The binder covers a patch of its target, antibiotic biosynthesis monooxygenase from Microbacterium, where a helix runs beside a loop, with nonpolar side chains in the middle and charged ones around the rim.

Target sequence: MIVRVSEAHTIAGVEDEFVTLLLALVASFPTRYRGLLHHAVLVDQTNPRRVQYVSTWADEHALSEYAGPNWRSQPVTFPDEENFLVAPLALHHYSSVPIDTGT

Starting binder, a helical minibinder of 80 residues: SYRERLIEALEEAAQELREAAENSDINEQERRIVERIYRFVDNFIRRYADSDDDDEEFERRFDILQSIVDEAIRRAREQQ

Predicted complex (target, then binder):
């Protein structure tokens, strides 16, 4: 399992609009991408301009179907998303290490 | 053409959104979002109808935009 984190830093005053558009973008992903296991839109509790789209994918093949062969560096965005941001999206991928709940 | 058919489908979806929004009690912020989605559709048509992008990239951009429009329609109809 691979966790993908796409982090946005918005321009002041567009925070709610950005989140609404992001929710519209990702709403269909569970039905569109079979390898998507979990996803969430996160808003920093003390800084509403810091927003993450966190998604969990079955494997690299699932990510390649979602974001293409360059998925490690290729964001999936709504149109003109960069116009909402003070900097390009920060994109990171993590191996999910299971937390053992016991035998 | 193939692209023309997809553009017509997107224009029809945008018109459906317009009708759903007119028949709903959406607030000023929701209205601003709908108007921005109208602009995304207009900009897509102007920029990509005859672009050099291959059909796969065109389809990817179209699919994203169509999904956004469809979700906005769904939300507007929930508020009717």
């Amino acid at each position: 399992m691979i966790v993908r984190v796409s982090e946005a830093h918005t321009i002041a005053g567009v925070e709610d609009e950005f989140v609404t558009l992001l929710l519209a973008l990702v709403a269909s992903f569970p039905t569109r991408y079979r390898g998507l296991l979990h996803h969430a839109v996160l808003v920093d509790q003390t800084n509403p301009r810091r927003v993450q789209y966190v998604s969990t994918w079955a494997d690299e093949h699932a990510l390649s179907e979602y974001a293409g062969p360059n998925w490690r560096s290729q964001p999936v965005t709504f149109p003109d998303e960069e116009n909402f941001l003070v900097a390009p999206l920060a994109l990171h991928h993590y191996s999910s290490v299971p937390i053992d709940t016991g035998t | 053409s193939y692209r023309e058919r997809l553009i017509e489908a997107l224009e029809e979806a945008a018109q459906e959104l317009r009708e759903a929004a007119e028949n709903s009690d959406i607030n000023e912020q929701e209205r601003r979002i709908v108007e921005r989605i109208y602009r995304f559709v207009d900009n897509f048509i102007r920029r990509y109808a005859d672009s050099d992008d291959d059909d796969e990239e065109f389809e990817r951009r179209f699919d994203i935009l169509q999904s956004i429009v469809d979700e906005a329609i769904r939300r507007a109809r929930e508020q009717q």

The binder's second and third helices meet this patch, which centers on the target's Leu21, Ala24, Leu25, Phe78 and Pro79. All structures and binding effects here, however believable, are computed rather than measured. Each step puts mutations into the binder and compares the result with the parent sequence, the best design so far.

## Step 1

What does Phe40Val do in the second helix? Predicted affinity is much lower, and the parent sequence stays. Phe40 lies against the target's Leu21, Phe78 and Pro79, whereas the variant cannot be placed reliably on the target. Valine is probably too short to span these residues, and its branching suits a helix poorly.

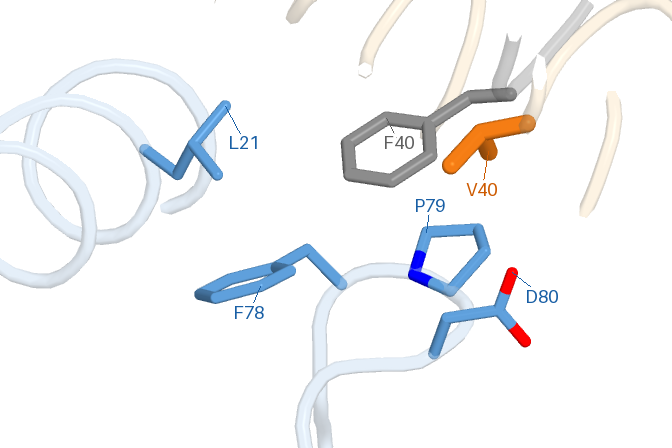
Phe40Val beside the target's Leu21, Phe78, Pro79 and Asp80, with the old side chain gray, the new one orange and target residues blue. The close-ups each come from a single predicted structure, whose polar contacts are dashed; the description keeps to bonds found in a majority of the models.

## Step 2

How does Phe40Leu + Asp63Val + Ile68Leu fare? By the model, it is far less likely to bind, and it is dropped. No dependable binding arrangement emerges. Valine cannot keep Asp63's salt bridge to the target's Arg32, and the leucines reshape two side chains that meet the target's Phe78. Any of these could be responsible.

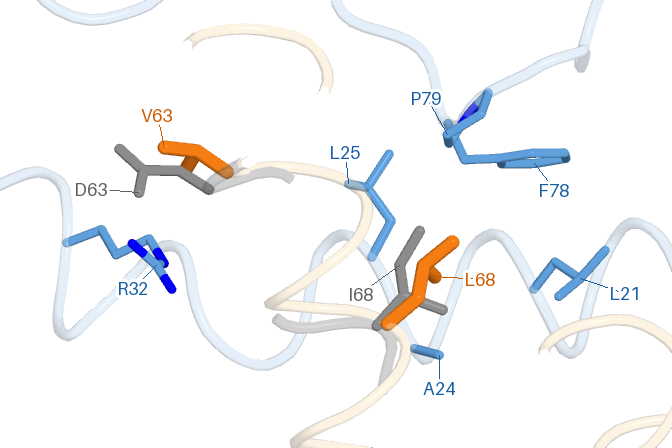
Ile68Leu and Asp63Val with the target's Leu21, Ala24, Leu25, Arg32, Phe78 and Pro79.

## Step 3

What follows from Ile37Tyr + Leu65Lys + Glu71Tyr? The set is rejected, with far lower predicted affinity. In the parent sequence, Ile37 grazes the target's Leu21, Leu65 grazes its Pro79, and Glu71 rests on its Ala24 and Ala27. The variant's placement is uncertain. Bulky rings may crowd the interface, or lysine may suit a nonpolar neighbor poorly, but the mutations cannot be judged separately.

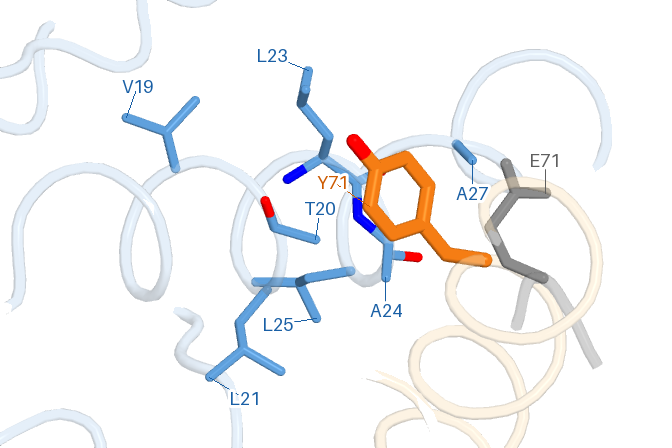
Glu71Tyr, laid onto the parent sequence's pose, near the target's Thr20, Leu23, Ala24 and Ala27.

## Step 4

What about Glu71Arg, in the third helix? Binding becomes much less likely by the model, so Glu71 stays. The variant finds no convincing position on the target. Glu71 lies over the target's Ala24 and Ala27 without a salt bridge, so the contacts leave open whether arginine's length or its opposite charge is the trouble.

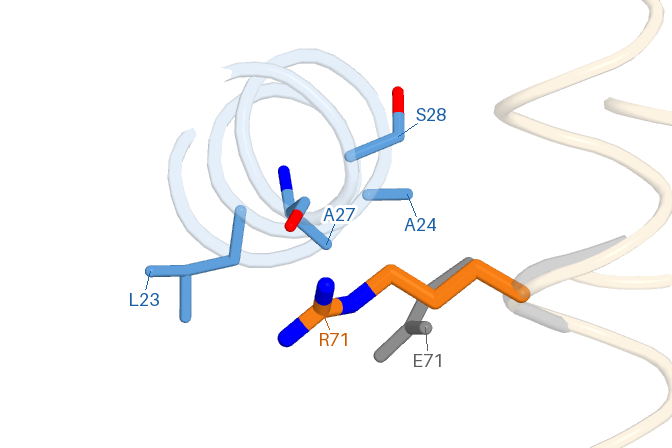
Glu71Arg, laid onto the parent sequence's pose, near the target's Leu23, Ala24, Ala27 and Ser28.

## Step 5

How does the third helix take Ile64Asn? Predicted affinity is higher, and this becomes the parent sequence. Asn64 keeps isoleucine's contact with the target's Leu25 and adds a hydrogen bond to its Arg32. The binder's Ser67 gains a hydrogen bond to the backbone of target Ala24, while Asp63 loses its salt bridge. An amide seems to suit this border between nonpolar and charged surface.

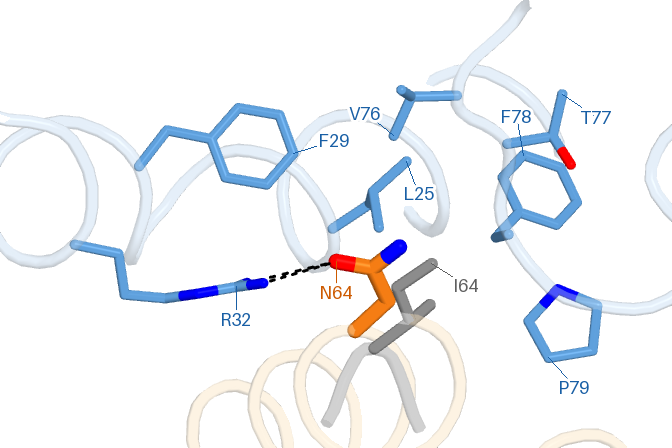
Ile64Asn among the target's Leu25, Phe29, Arg32, Thr77 and Phe78.

## Step 6

What is the effect of Glu56Ala? Predicted affinity is about the same, and the mutation is not kept. Neither side chain at this third-helix position stays in touch with the target. The binder's Glu71 slips off target Ala27 at no evident cost.

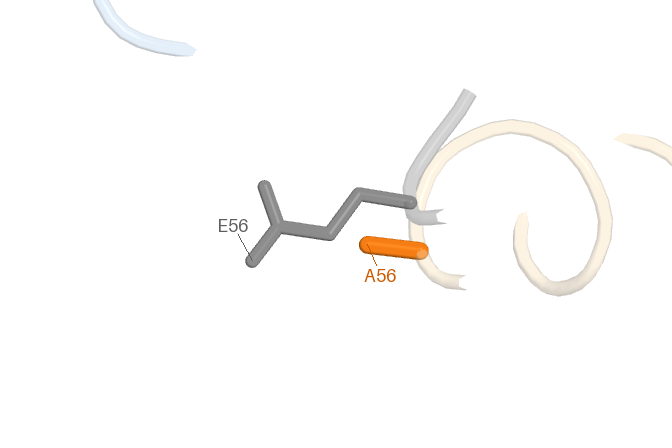
Glu56Ala, with no target residue near enough to draw.

## Step 7

What happens with Arg47Lys in the second helix? The binder is about as likely to bind, by the model, so the parent sequence stands. Arg47's salt bridge to the target's Asp80 disappears, and Glu71 again leaves target Ala27. The bridge apparently adds little, as is common for charge pairs exposed to water.

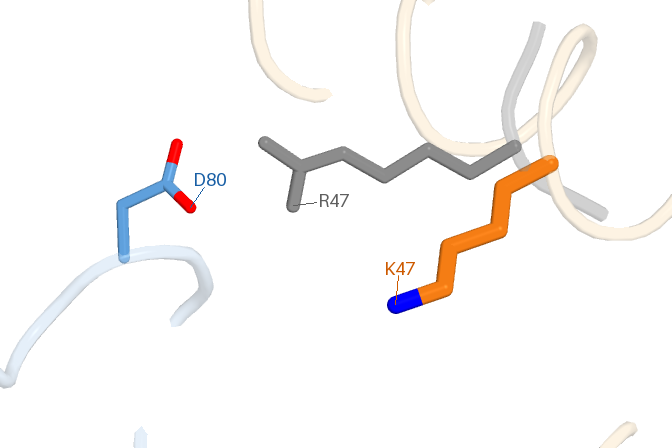
Arg47Lys beside the target's Asp80.

## Step 8

Where does Phe40Met + Arg47Lys + Ser67Ala lead? Predicted affinity is much higher, and all three enter the parent sequence. Met40 still meets the target's Leu21 and Phe78 but trades Pro79 for Asp80. Lys47 gives up the Asp80 bridge and only brushes target Glu82. Ala67 loses serine's hydrogen bonds to target Ser28 and the nearby backbone.

Elsewhere, the binder's Asn43 hydrogen-bonds to Asp80, Asn64 bonds to the backbone of target Thr77, and Leu65 settles against Pro79, while Arg36 and Glu71 lose some packing. Flexible methionine and small, helix-favoring alanine may let the binder sit closer to the target's loop. Arg47Lys alone is neutral, but no single mutation can be credited.

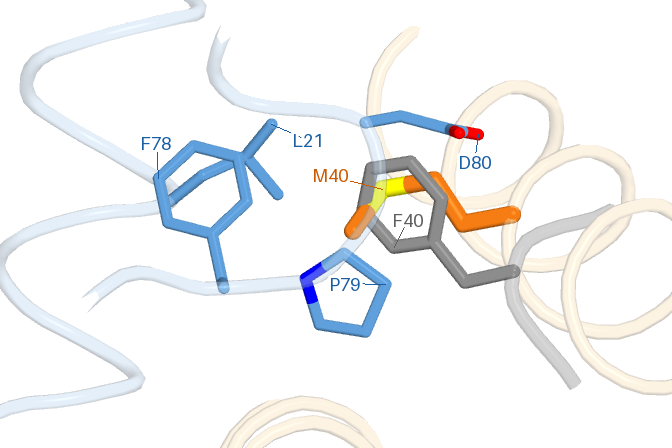
Phe40Met with the target's Leu21, Phe78, Pro79 and Asp80.

## Step 9

What does Arg36Lys do in the second helix? It lowers predicted affinity and is set aside. Like arginine, lysine forms a salt bridge with the target's Glu17 and lies against its Phe84, and the binder's Met40 even regains target Pro79. These contacts do not explain the decline.

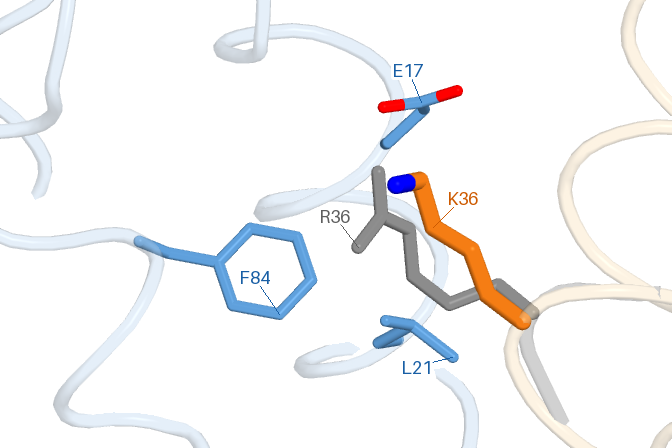
Arg36Lys with the target's Glu17, Leu21 and Phe84.

## Step 10

And Ile7Leu + Arg36Lys + Arg61Gln together? Predicted affinity holds roughly steady, and nothing is carried forward. Position 7, in the first helix, makes no lasting contact, and Lys36 keeps arginine's partners. Where Arg61 only skims the target's Pro79, Gln61 rests against it and hydrogen-bonds to target Thr77, though Met40 loses target Leu21. The other mutations may offset the cost of Lys36.

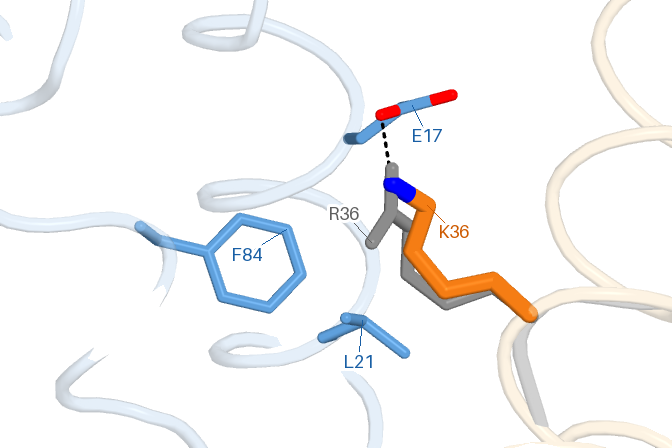
Arg36Lys, within the combined variant, beside the target's Glu17, Leu21 and Phe84.

## Step 11

What does Arg61Gln do alone? By the model, binding is neither more nor less likely, so Arg61 remains. From the third helix, glutamine again lies against the target's Pro79 and bonds to both the backbone and side chain of Thr77. These bonds may merely replace ones that the same groups would make with water.

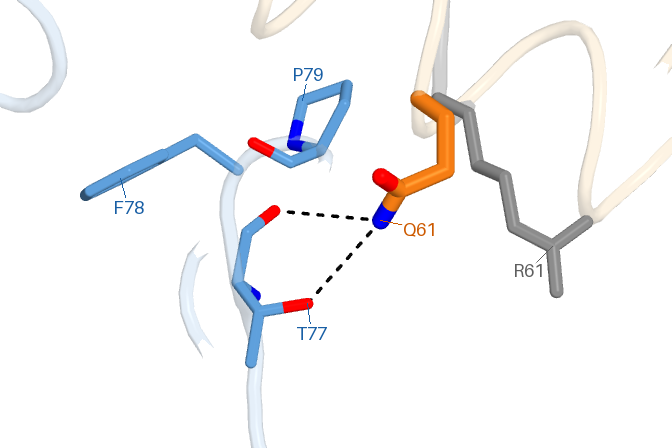
Arg61Gln beside the target's Thr77, Phe78 and Pro79.

## Step 12

How does Tyr2Leu + Arg36Lys + Phe58Val compare? Predicted affinity falls steeply, leaving the parent sequence in place. Lys36 keeps the target's Phe84 but not the Glu17 salt bridge, and Asn64 loses its bond to target Thr77, although Met40 picks up Pro79. Positions 2 and 58 have no regular contact with the target, but their aromatic rings may support the binder's fold. The blame cannot be divided.

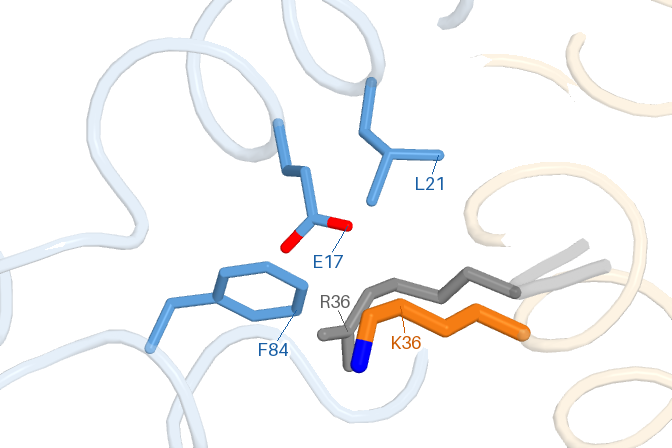
Arg36Lys, within this variant, near the target's Glu17, Leu21 and Phe84.

## Step 13

What comes of Gln79Lys, at the binder's C-terminal end? Predicted affinity is essentially unchanged, and the mutation is not adopted. Neither residue engages the target, so the added charge presumably faces water.

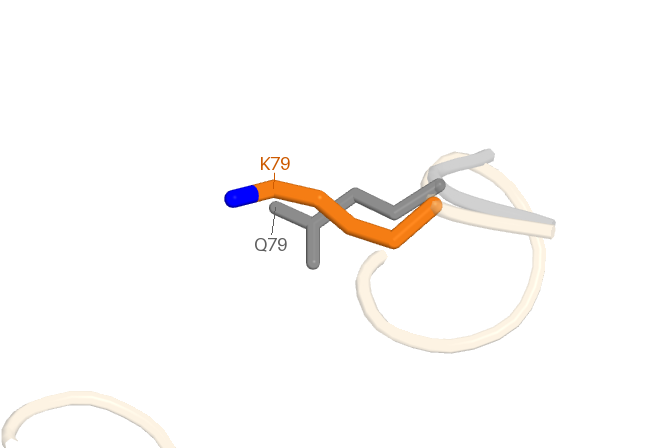
Gln79Lys, with no target residue close enough to show.

## Step 14

How about Asp54Ser, in a loop of the binder? The model finds it about equally likely to bind, and Asp54 stays. Neither side chain holds a contact with the target. The binder's Asn43 nestles against target Asp80 and Lys47 forms a salt bridge with it, again suggesting that this charge pair matters little.

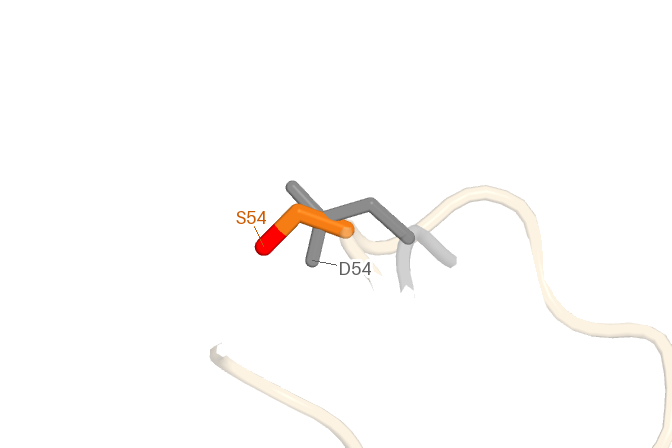
Asp54Ser, too far from the target for any of its residues to appear.

## Step 15

What does Leu65Ala do in the third helix? The variant is much less likely to bind, by the model, and is discarded. Alanine still touches the target's Pro79, as leucine does, and Met40 now reaches it too, so the contacts alone do not account for the drop. Leucine probably buries more nonpolar surface or helps brace the binder's helices.

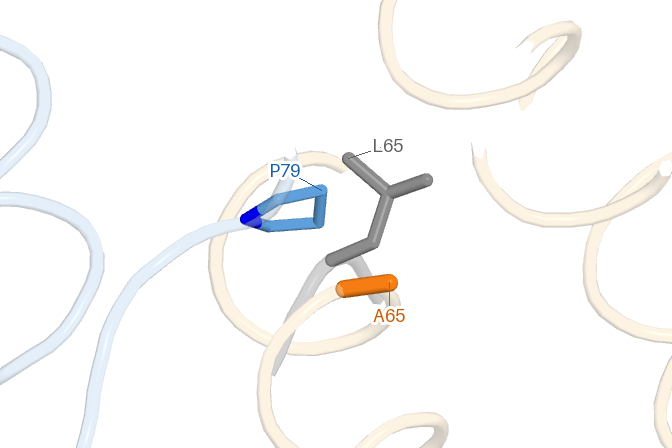
Leu65Ala beside the target's Pro79.

## Step 16

What is the result of Met40Asn? Predicted affinity is far lower, so Met40 is retained. Asparagine touches the target's Pro79 but gives up Leu21, Phe78 and Asp80, and the binder's Asn64 loses its bond to target Thr77. A short polar side chain appears unable to cover this nonpolar spot.

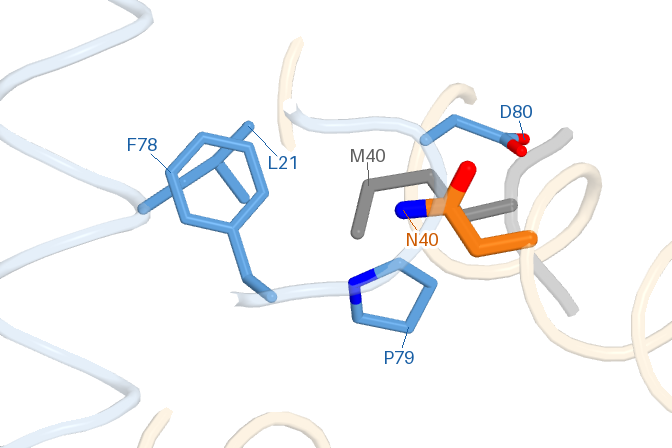
Met40Asn with the target's Leu21, Phe78, Pro79 and Asp80.

## What the target wants

The best design comes from step 8 and carries Phe40Met + Arg47Lys + Ile64Asn + Ser67Ala. Its interface is modelled with confidence, and its predicted affinity is much higher than that of the starting binder.

Final sequence: SYRERLIEALEEAAQELREAAENSDINEQERRIVERIYRMVDNFIRKYADSDDDDEEFERRFDNLQAIVDEAIRRAREQQ

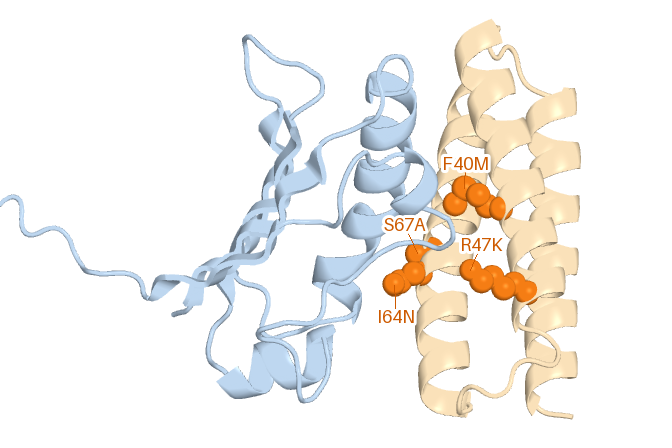
The final complex, with the target pale blue, the binder pale orange and side chains that differ from the start as orange spheres.

The predictions favor a large nonpolar side chain at binder position 40, methionine or phenylalanine, over the target's Leu21 and Phe78, and leucine at 65 against its Pro79. The binder's Ile33, Ile37, Phe44 and Ile68 complete the nonpolar face, though none is tested alone.

At the rim, they favor asparagine at 64, bonding to the target's Arg32 and Thr77, arginine at 36 for its Glu17 and Phe84, and glutamate at 71 over its Ala24. Alanine at 67 and Asn43's bond to target Asp80 belong to the best design, but their separate worth is unknown.

The predictions disfavor short side chains at 40 and 65, arginine at 71, and lysine alone at 36. They also suggest caution in replacing the binder's Tyr2 and Phe58. Extra polar contacts from 47 or 61, and the surface changes tried at 54, 56 and 79, bring no predicted gain.